Q: What is the starting design, and how does it sit on its target?

A: It is an 82-residue helical minibinder against a nucleoside-diphosphate sugar epimerase from Chloroflexota. All structures and binding effects here are inferred by computation, and none is measured.

Target: MRVLVIGGSGYVGKLVLPTLAQRHRLRIFDVQPPADPDWEHIGGSVDDVDALLRAAEGMEAVLYMAMGAKDFSTSAGLTTNFDVNVKGVYLALYAAHQRGITHAVYTSSMSVYADLEQRYFPDEEITPDASDLYGLTKRCGEEVCRAATRAWGMSVNALRLCFPTADDEWRATTRHATPTLATAADDVARALLAALDYCAGYQAFMISGDYQGKFMNMAKAKRLLGWEPLARPAQ

Starting binder: MSTKKERKEKIKEAFELFDELHDVFGDELEDSPYFLKFDYKVNKLRSTFHQNIGMSDEQMDKELDELIEELEKVIEERKKEQ

Modelled complex:
């Protein structure tokens, strides 16, 4: 497919987009150029609707990976996080709809839930409850995706990712053969590929390296996406 | 306030201590109150460092120092029980 990637020049994009590019033709919409110069790049900000409309021309699906600023302590950082993590999602899906695109994948986060370190998640039906800024903006982004399905019939898969980690770093830090919340980059890329092929209205999926099921039950991803984490500690 | 290089070194130290926590608890770690807590904390700080989201440098330095200190204390207490 021809996939419009919103964002993707950051850490997670560098880890997963090479794998996606083997199966899809990527157009990267980001203020920064992608790491691989062979990928088509349209420079722009997600608050520019006209740029988003141009970027969506001829594309078949959207992958929204953009994230806002690091520092929430400034007025600019606070504003940027809502602009990118909430408004930008809406504007990108709107532009996609205006160009006849009917499928999107949204990089959400397990941070939509408060107190992850104290809980077990039996399925995706537990209501997101985070009140910190990052988690709240991801909750809002999921609601924008849900609204796009209801208003426009767009199929959208929200992937609640959990600590995407470079494959070599994942293996270096999980060698005690114990479960972890961290998710190896190849497992994240495989989830994104599966989500690009699955069209059934709005769906949310928990996507984690928790291969033993100690933190969450990812049975929905296995049943609907044919996905489960494959990374294992070396010992 | 740490430099970026010093912060990266503290993250590596936290993971080494978490690795040692696994050694001193063995199979009992998964049933302890520490497993989810420390797995979450080390991964959150590593993710924040790499993705540059959700935390100022000053806050990250404080949380790294607190995490390292807490890991050291729990490991010491467990070794005394052994």
């Amino acid at each position: 497919m021809r996939v419009l990637v919103i964002g993707g020049s950051g850490y997670v994009g560098k880890l997963v987009l090479p794998t996606l590019a083997q199966r899809h033709r990527l157009r990267i919409f980001d203020v920064q150029p992608p790491a691989d110069p062979d990928w088509e790049h349209i420079g722009g900000s997600v608050d520019d609707v006209d740029a988003l409309l141009r970027a969506a021309e001829g594309m078949e699906a959207v992958l929204y990976m953009a994230m806002g600023a690091k520092d929430f302590s400034t007025s600019a950082g606070l504003t940027t996080n809502f602009d990118v993590n909430v408004k930008g999602v809406y504007l990108a899906l709107y532009a996609a709809h205006q160009r006849g695109i009917t499928h999107a994948v949204y990089t959400s986060s397990m941070s939509v839930y408060a107190d992850l370190e104290q809980r077990y998640f039996p399925d995706e039906e537990i209501t997101p409850d985070a009140s910190d800024l990052y988690g709240l903006t991801k909750r809002c982004g999921e609601e924008v995706c849900r609204a796009a399905t209801r208003a426009w019939g767009m199929s959208v898969n929200a992937l609640r990712l959990c600590f995407p980690t470079a494959d070599d770093e994942w293996r270096a830090t999980t060698r005690h053969a114990t479960p972890t919340l961290a998710t190896a980059a190849d497992d994240v890329a495989r989830a994104l590929l599966a989500a690009l092929d699955y069209c059934a209205g709005y769906q949310a999926f928990m996507i984690s390296g928790d291969y033993q099921g100690k933190f969450m039950n990812m049975a929905k991803a296995k049943r609907l996406l044919g996905w489960e984490p494959l990374a294992r500690p070396a010992q | 306030m740490s430099t970026k290089k010093e912060r990266k070194e503290k993250i590596k130290e936290a993971f080494e201590l978490f690795d040692e926590l696994h050694d001193v608890f063995g199979d009992e770690l998964e049933d302890s109150p520490y497993f989810l807590k420390f797995d979450y904390k080390v991964n959150k700080l590593r993710s924040t460092f790499h993705q540059n989201i959700g935390m100022s440098d000053e806050q990250m330095d404080k949380e790294l120092d607190e995490l390292i200190e807490e890991l050291e204390k729990v490991i010491e207490e467990r070794k005394k029980e052994q």

The binder's third helix runs across the target's F215, L181, F163, E169 and Y11. The following loop reaches the target's M67, K70 and Y134, while the first two helices lie near its stretch from T173 to P179.

Q: What do the binder substitutions K37->R and S56->D do?

A: K37 only grazes the target's E117, and S56 its K70 and D71. The candidate ranks about level with the start, which stays in place. R37 finds no lasting contact and D56 just brushes K70, so both positions seem peripheral.

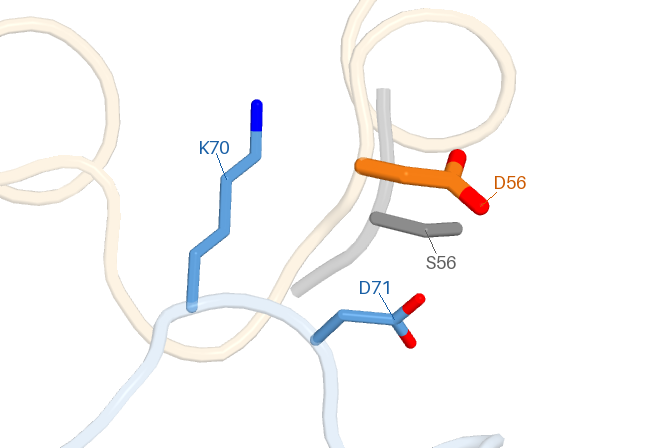
S56->D beside K70 and D71, with the old side chain gray, the new one orange and target residues blue. Here and below, any dashes link polar atoms that lie close in one sampled model; the description keeps to bonds found in a majority of the models.

Q: And E30->I with N52->G?

A: E30 rests on the target's P179, and N52 hydrogen-bonds to its K70. This pair is expected to bind far more strongly and becomes the best design so far. I30 covers T178 and P179, G52 bonds to K70 backbone to backbone, and the binder's D31 gains a salt bridge to K214. Isoleucine may suit that partly nonpolar surface, and glycine may ease the loop's turn, but their effects cannot be separated.

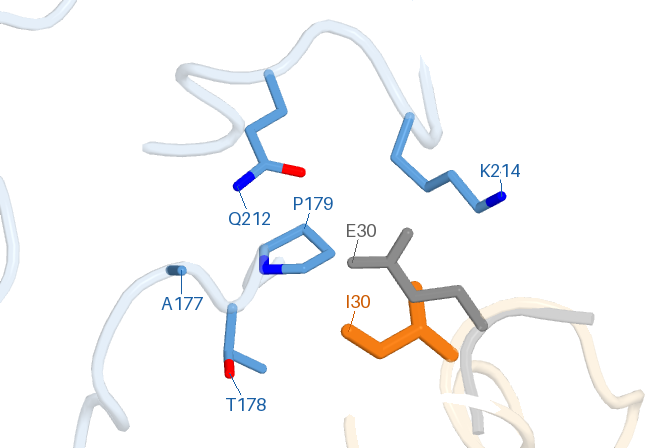
E30->I near the target's T178, P179 and K214.

Q: What about I30->Q, K44->I, R46->L and I53->R?

A: On the target, I30 touches T178 and P179, K44 touches F163, and I53 touches M67 and Y134. R46 has a salt bridge to E169 and a hydrogen bond to T173. The candidate ranks far worse and is dropped. Q30 hardly makes contact, I44 stays on F163, and R53 gives up M67 while bonding to S111. Leucine cannot make either of R46's polar links, which is one plausible cost among several.

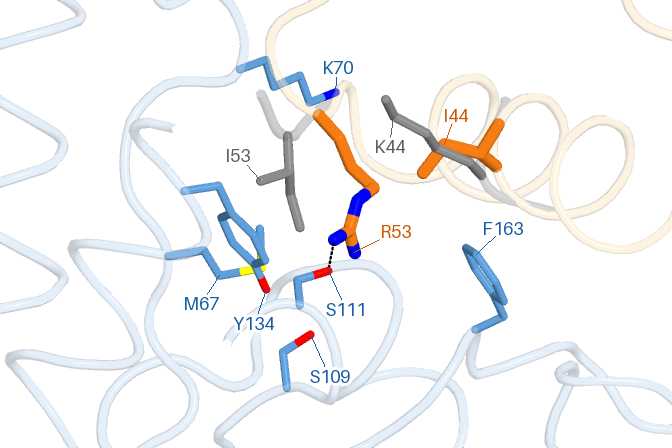
I53->R and K44->I with the target's M67, S111, Y134 and F163.

Q: How do I30->L and D31->A fare?

A: I30 lies against the target's T178 and P179, and D31 pairs with its K214. A weaker binder is expected, so neither is kept. L30 reaches only P179, and A31 has no charge to offer K214. Either loss could contribute.

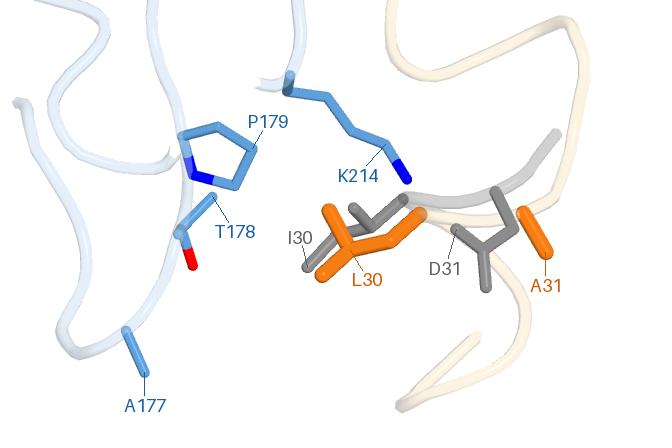
I30->L and D31->A beside the target's T178, P179 and K214.

Q: What happens with F15->Y, D23->N, K44->E and I53->M?

A: F15 contacts the target's T173, D23 pairs with R175, K44 leans on F163, and I53 spans M67 and Y134. The set is rejected, ranking far worse. Y15 and E44 keep their partners, but N23 loses the salt bridge and M53 loses M67. The binder's unchanged R46 also trades its bonds with E169 and T173 for one with T165, so part of the cost may be indirect.

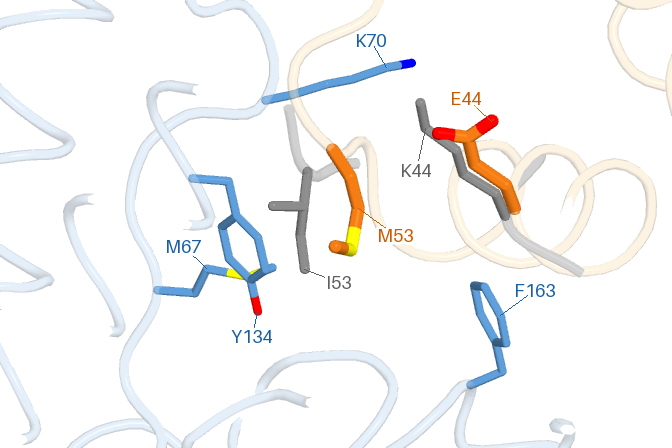
I53->M and K44->E with the target's M67, Y134 and F163.

Q: And L36->V, D39->G, N43->Q and G54->H?

A: L36 nestles among the target's E117, Q118, L181 and F215, and D39 hydrogen-bonds to T180 and the L181 backbone. N43 touches F163, and G54 bonds to the K70 backbone. Predicted binding is far weaker, and the candidate is discarded. V36 retains only E117, G39 loses its contacts, and H54 exchanges K70 for Y134. Q43 bonds to T180, L181 and A182, apparently without making up the difference.

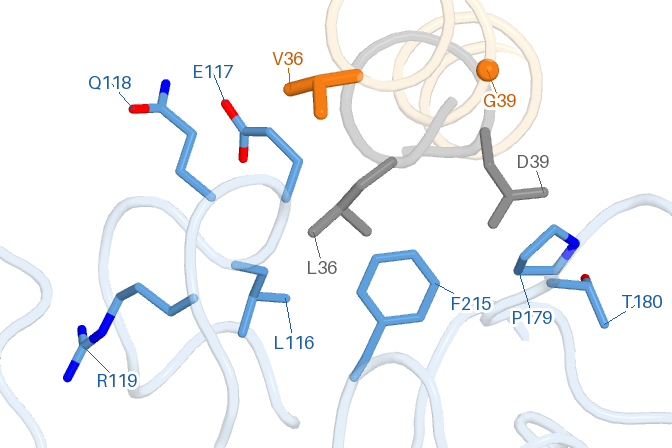
L36->V and D39->G near the target's E117, T180 and F215.

Q: What follows from Y40->D and R46->L?

A: Y40 sits among the target's L116, E117, F163 and L181, while R46 holds E169 and T173. This candidate ranks far worse and is set aside. No reliable bound arrangement emerges, so new contacts cannot be described. Putting an acid in a largely nonpolar patch while removing a salt bridge is probably costly.

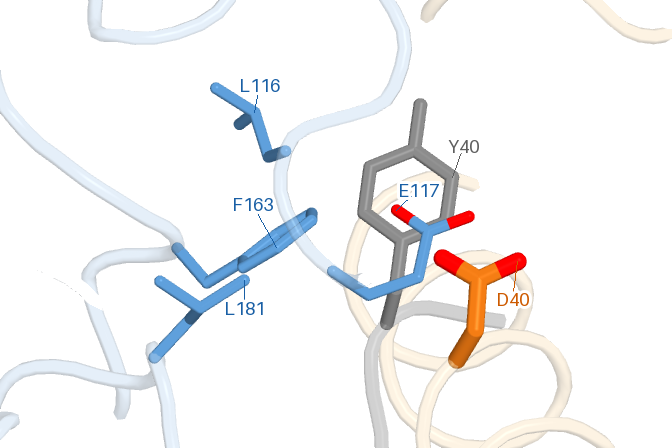
Y40->D with the target's L116, E117, F163 and L181.

Q: How about Q51->M and G52->Q?

A: Q51 touches the target's Y11 and V12, and G52 bonds to the K70 backbone. The pair ranks worse and is not adopted. M51 adds M67, and Q52 keeps the bond while also lying against K70. These contacts do not explain the decline.

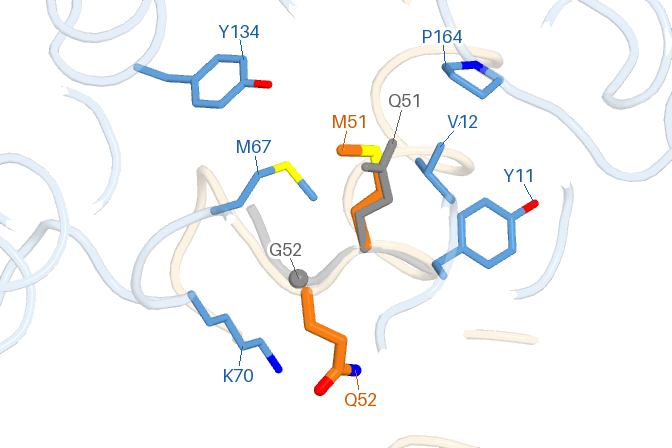
Q51->M and G52->Q near the target's Y11, V12, M67 and K70.

Q: Suppose Q51->M comes with F35->L, Y40->W and M55->V?

A: Q51 again starts on the target's Y11 and V12. F35 covers T178, P179 and F215, Y40 fills the patch by F163, and M55 bonds to the K70 backbone. The ranking barely moves, so the best design so far stands. M51 adds M67, L35 swaps T178 for K214, and V55 loses its bond. W40 keeps all of tyrosine's partners, suggesting that another large aromatic fits there.

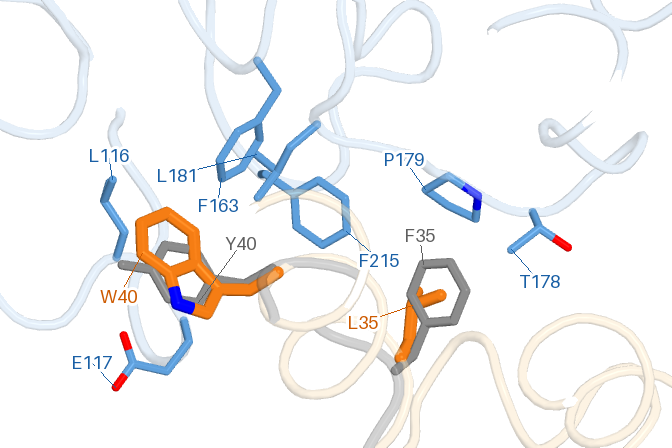
Y40->W and F35->L with the target's L116, F163, P179, L181 and F215.

Q: And F35->L with H50->N, Q51->S and M60->Q?

A: F35 lies on the target's T178, P179 and F215. H50 touches Y11 and bonds to E169, Q51 touches Y11 and V12, and M60 has no stable partner. Expected to be a stronger binder, this becomes the best design so far. N50 hydrogen-bonds to both Y11 and E169, while L35 keeps P179 and F215, S51 keeps Y11, and Q60 skims K70. The binder's I30 leaves P179, and its backbone bonds to K214. Asparagine's added bond may help, though no substitution is isolated.

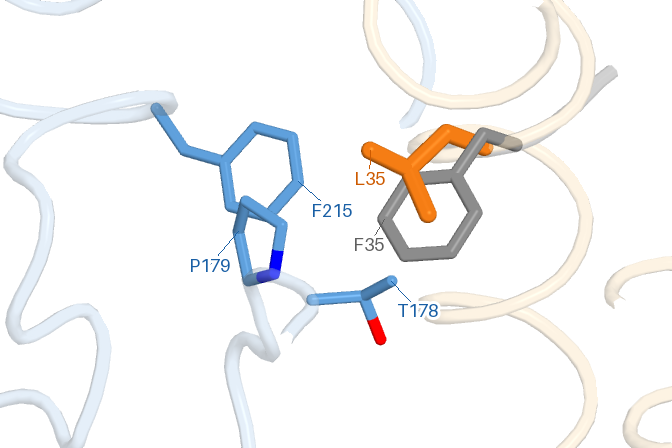
F35->L beside the target's T178, P179 and F215.

Q: What do D31->E, D39->S, N43->H and R46->H do?

A: D31 pairs with the target's K214, D39 bonds to T180 and L181, N43 touches F163, and R46 holds E169 and T173. The result ranks far worse and goes no further. E31 and H46 lose their salt bridges, S39 shifts to P179 and F215, and H43 takes up a bond to T180. Disrupting the polar links at 39 and 46 is a likely cause.

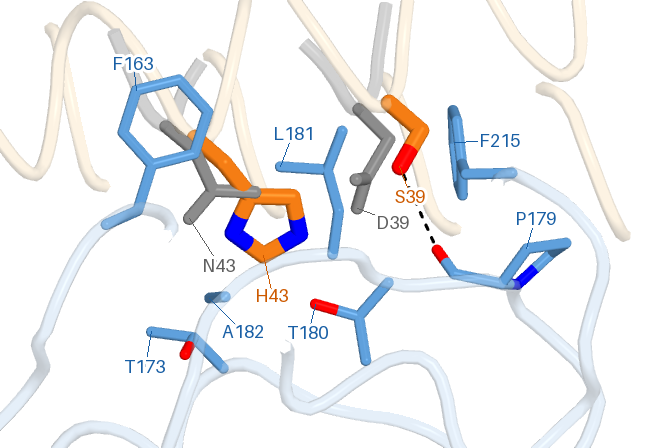
D39->S and N43->H near the target's F163, P179, T180 and L181.

Q: What about R46->K and Q60->A?

A: R46 links the target's E169 and T173, whereas Q60 scarcely reaches K70. A far weaker binder is expected, and both are left out. A60 has no lasting contact. K46 keeps the salt bridge but misses T173, and the binder's N50 loses its bond to E169. Charge alone seems insufficient, probably because arginine's broad tip can bond in several directions.

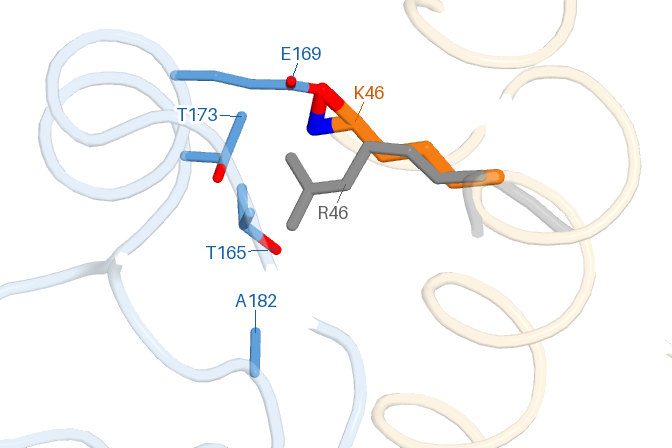
R46->K with the target's T165, E169 and T173.

Q: And I30->R with K44->E?

A: The I30 backbone bonds to the target's K214, and K44 rests on F163. The candidate ranks much the same and is not carried forward. R30 keeps that bond and adds one to Q212, perhaps offset by its positive charge near K214. E44 still touches F163, so the charge at 44 appears to matter little.

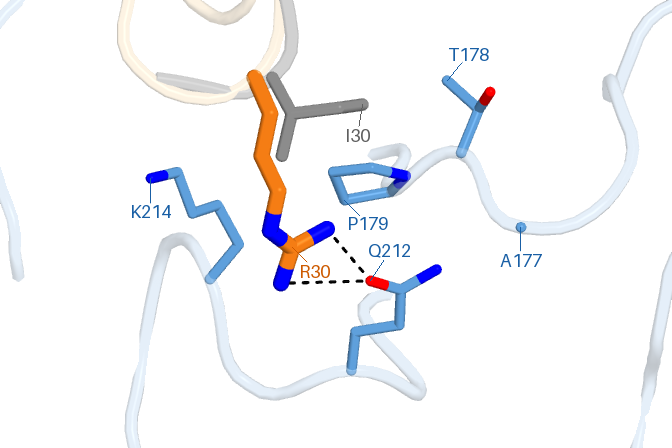
I30->R near the target's P179, Q212 and K214.

Q: How do F15->Y, I30->N, D39->E and D57->S turn out?

A: F15 touches the target's T173, I30 bonds to K214, D39 bonds to T180 and L181, and D57 pairs with K70. Together they rank far worse, and none is retained. Y15, N30 and E39 preserve those contacts, while S57 loses the salt bridge. That loss could matter, as could accommodating the longer E39.

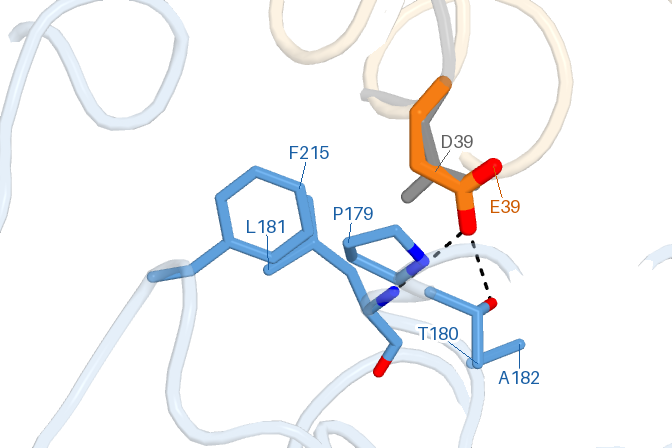
D39->E beside the target's T180, L181 and A182.

Q: What about I30->W, D31->E, G52->E and I53->F?

A: I30 and D31 both engage the target's K214, G52 now only grazes K70, and I53 touches M67. Predicted binding is essentially unchanged, and the best design so far remains. W30 spreads over P179, Q212 and K214, and F53 over M67 through K70. E52 remains marginal and E31 loses the salt bridge, a loss the wider packing may balance.

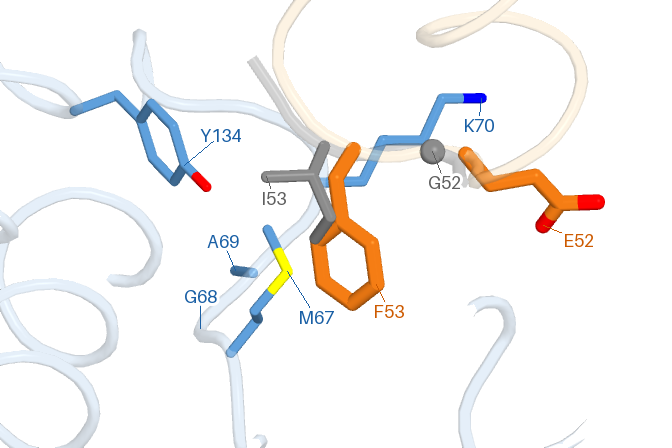
I53->F and G52->E with the target's M67, G68, A69 and K70.

Q: Which design is best overall?

A: The one carrying E30->I, F35->L, H50->N, Q51->S, N52->G and M60->Q. It ranks far better than the start, and its interface is predicted with confidence.

Final binder: MSTKKERKEKIKEAFELFDELHDVFGDELIDSPYLLKFDYKVNKLRSTFNSGIGMSDEQQDKELDELIEELEKVIEERKKEQ

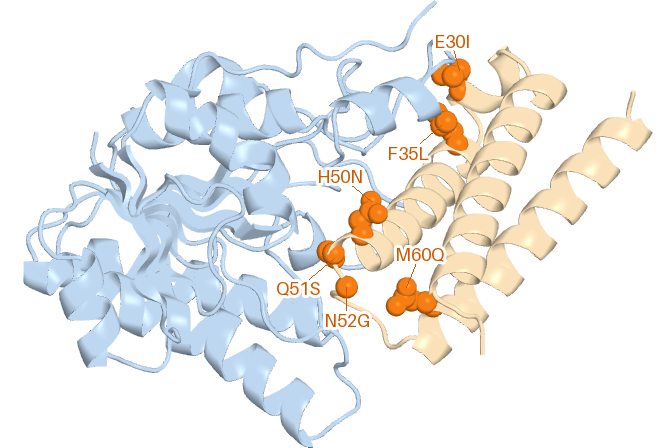
The whole final complex, with the target pale blue, the binder pale orange and side chains that differ from the start as orange spheres.

Q: What does this target want from a binder?

A: The predictions favor an interface carried by the binder's third helix. That means leucines at 35 and 36 against the target's F215, a large aromatic at 40 by F163 and L181, aspartate at 39 for T180 and the L181 backbone, arginine at 46 for E169 and T173, and asparagine at 50 between Y11 and E169.

Around this core, they favor isoleucine at 30, glycine at 52, a bulky nonpolar side chain reaching M67 from 53, and aspartates at 31 and 57 facing K214 and K70. Binder positions 37, 44 and 56 look tolerant, and 30 also accepts arginine or tryptophan.

They argue against an acid at 40 and against replacing D39 or R46, even with similar residues. Every candidate that does so ranks far worse, although each also carries other substitutions.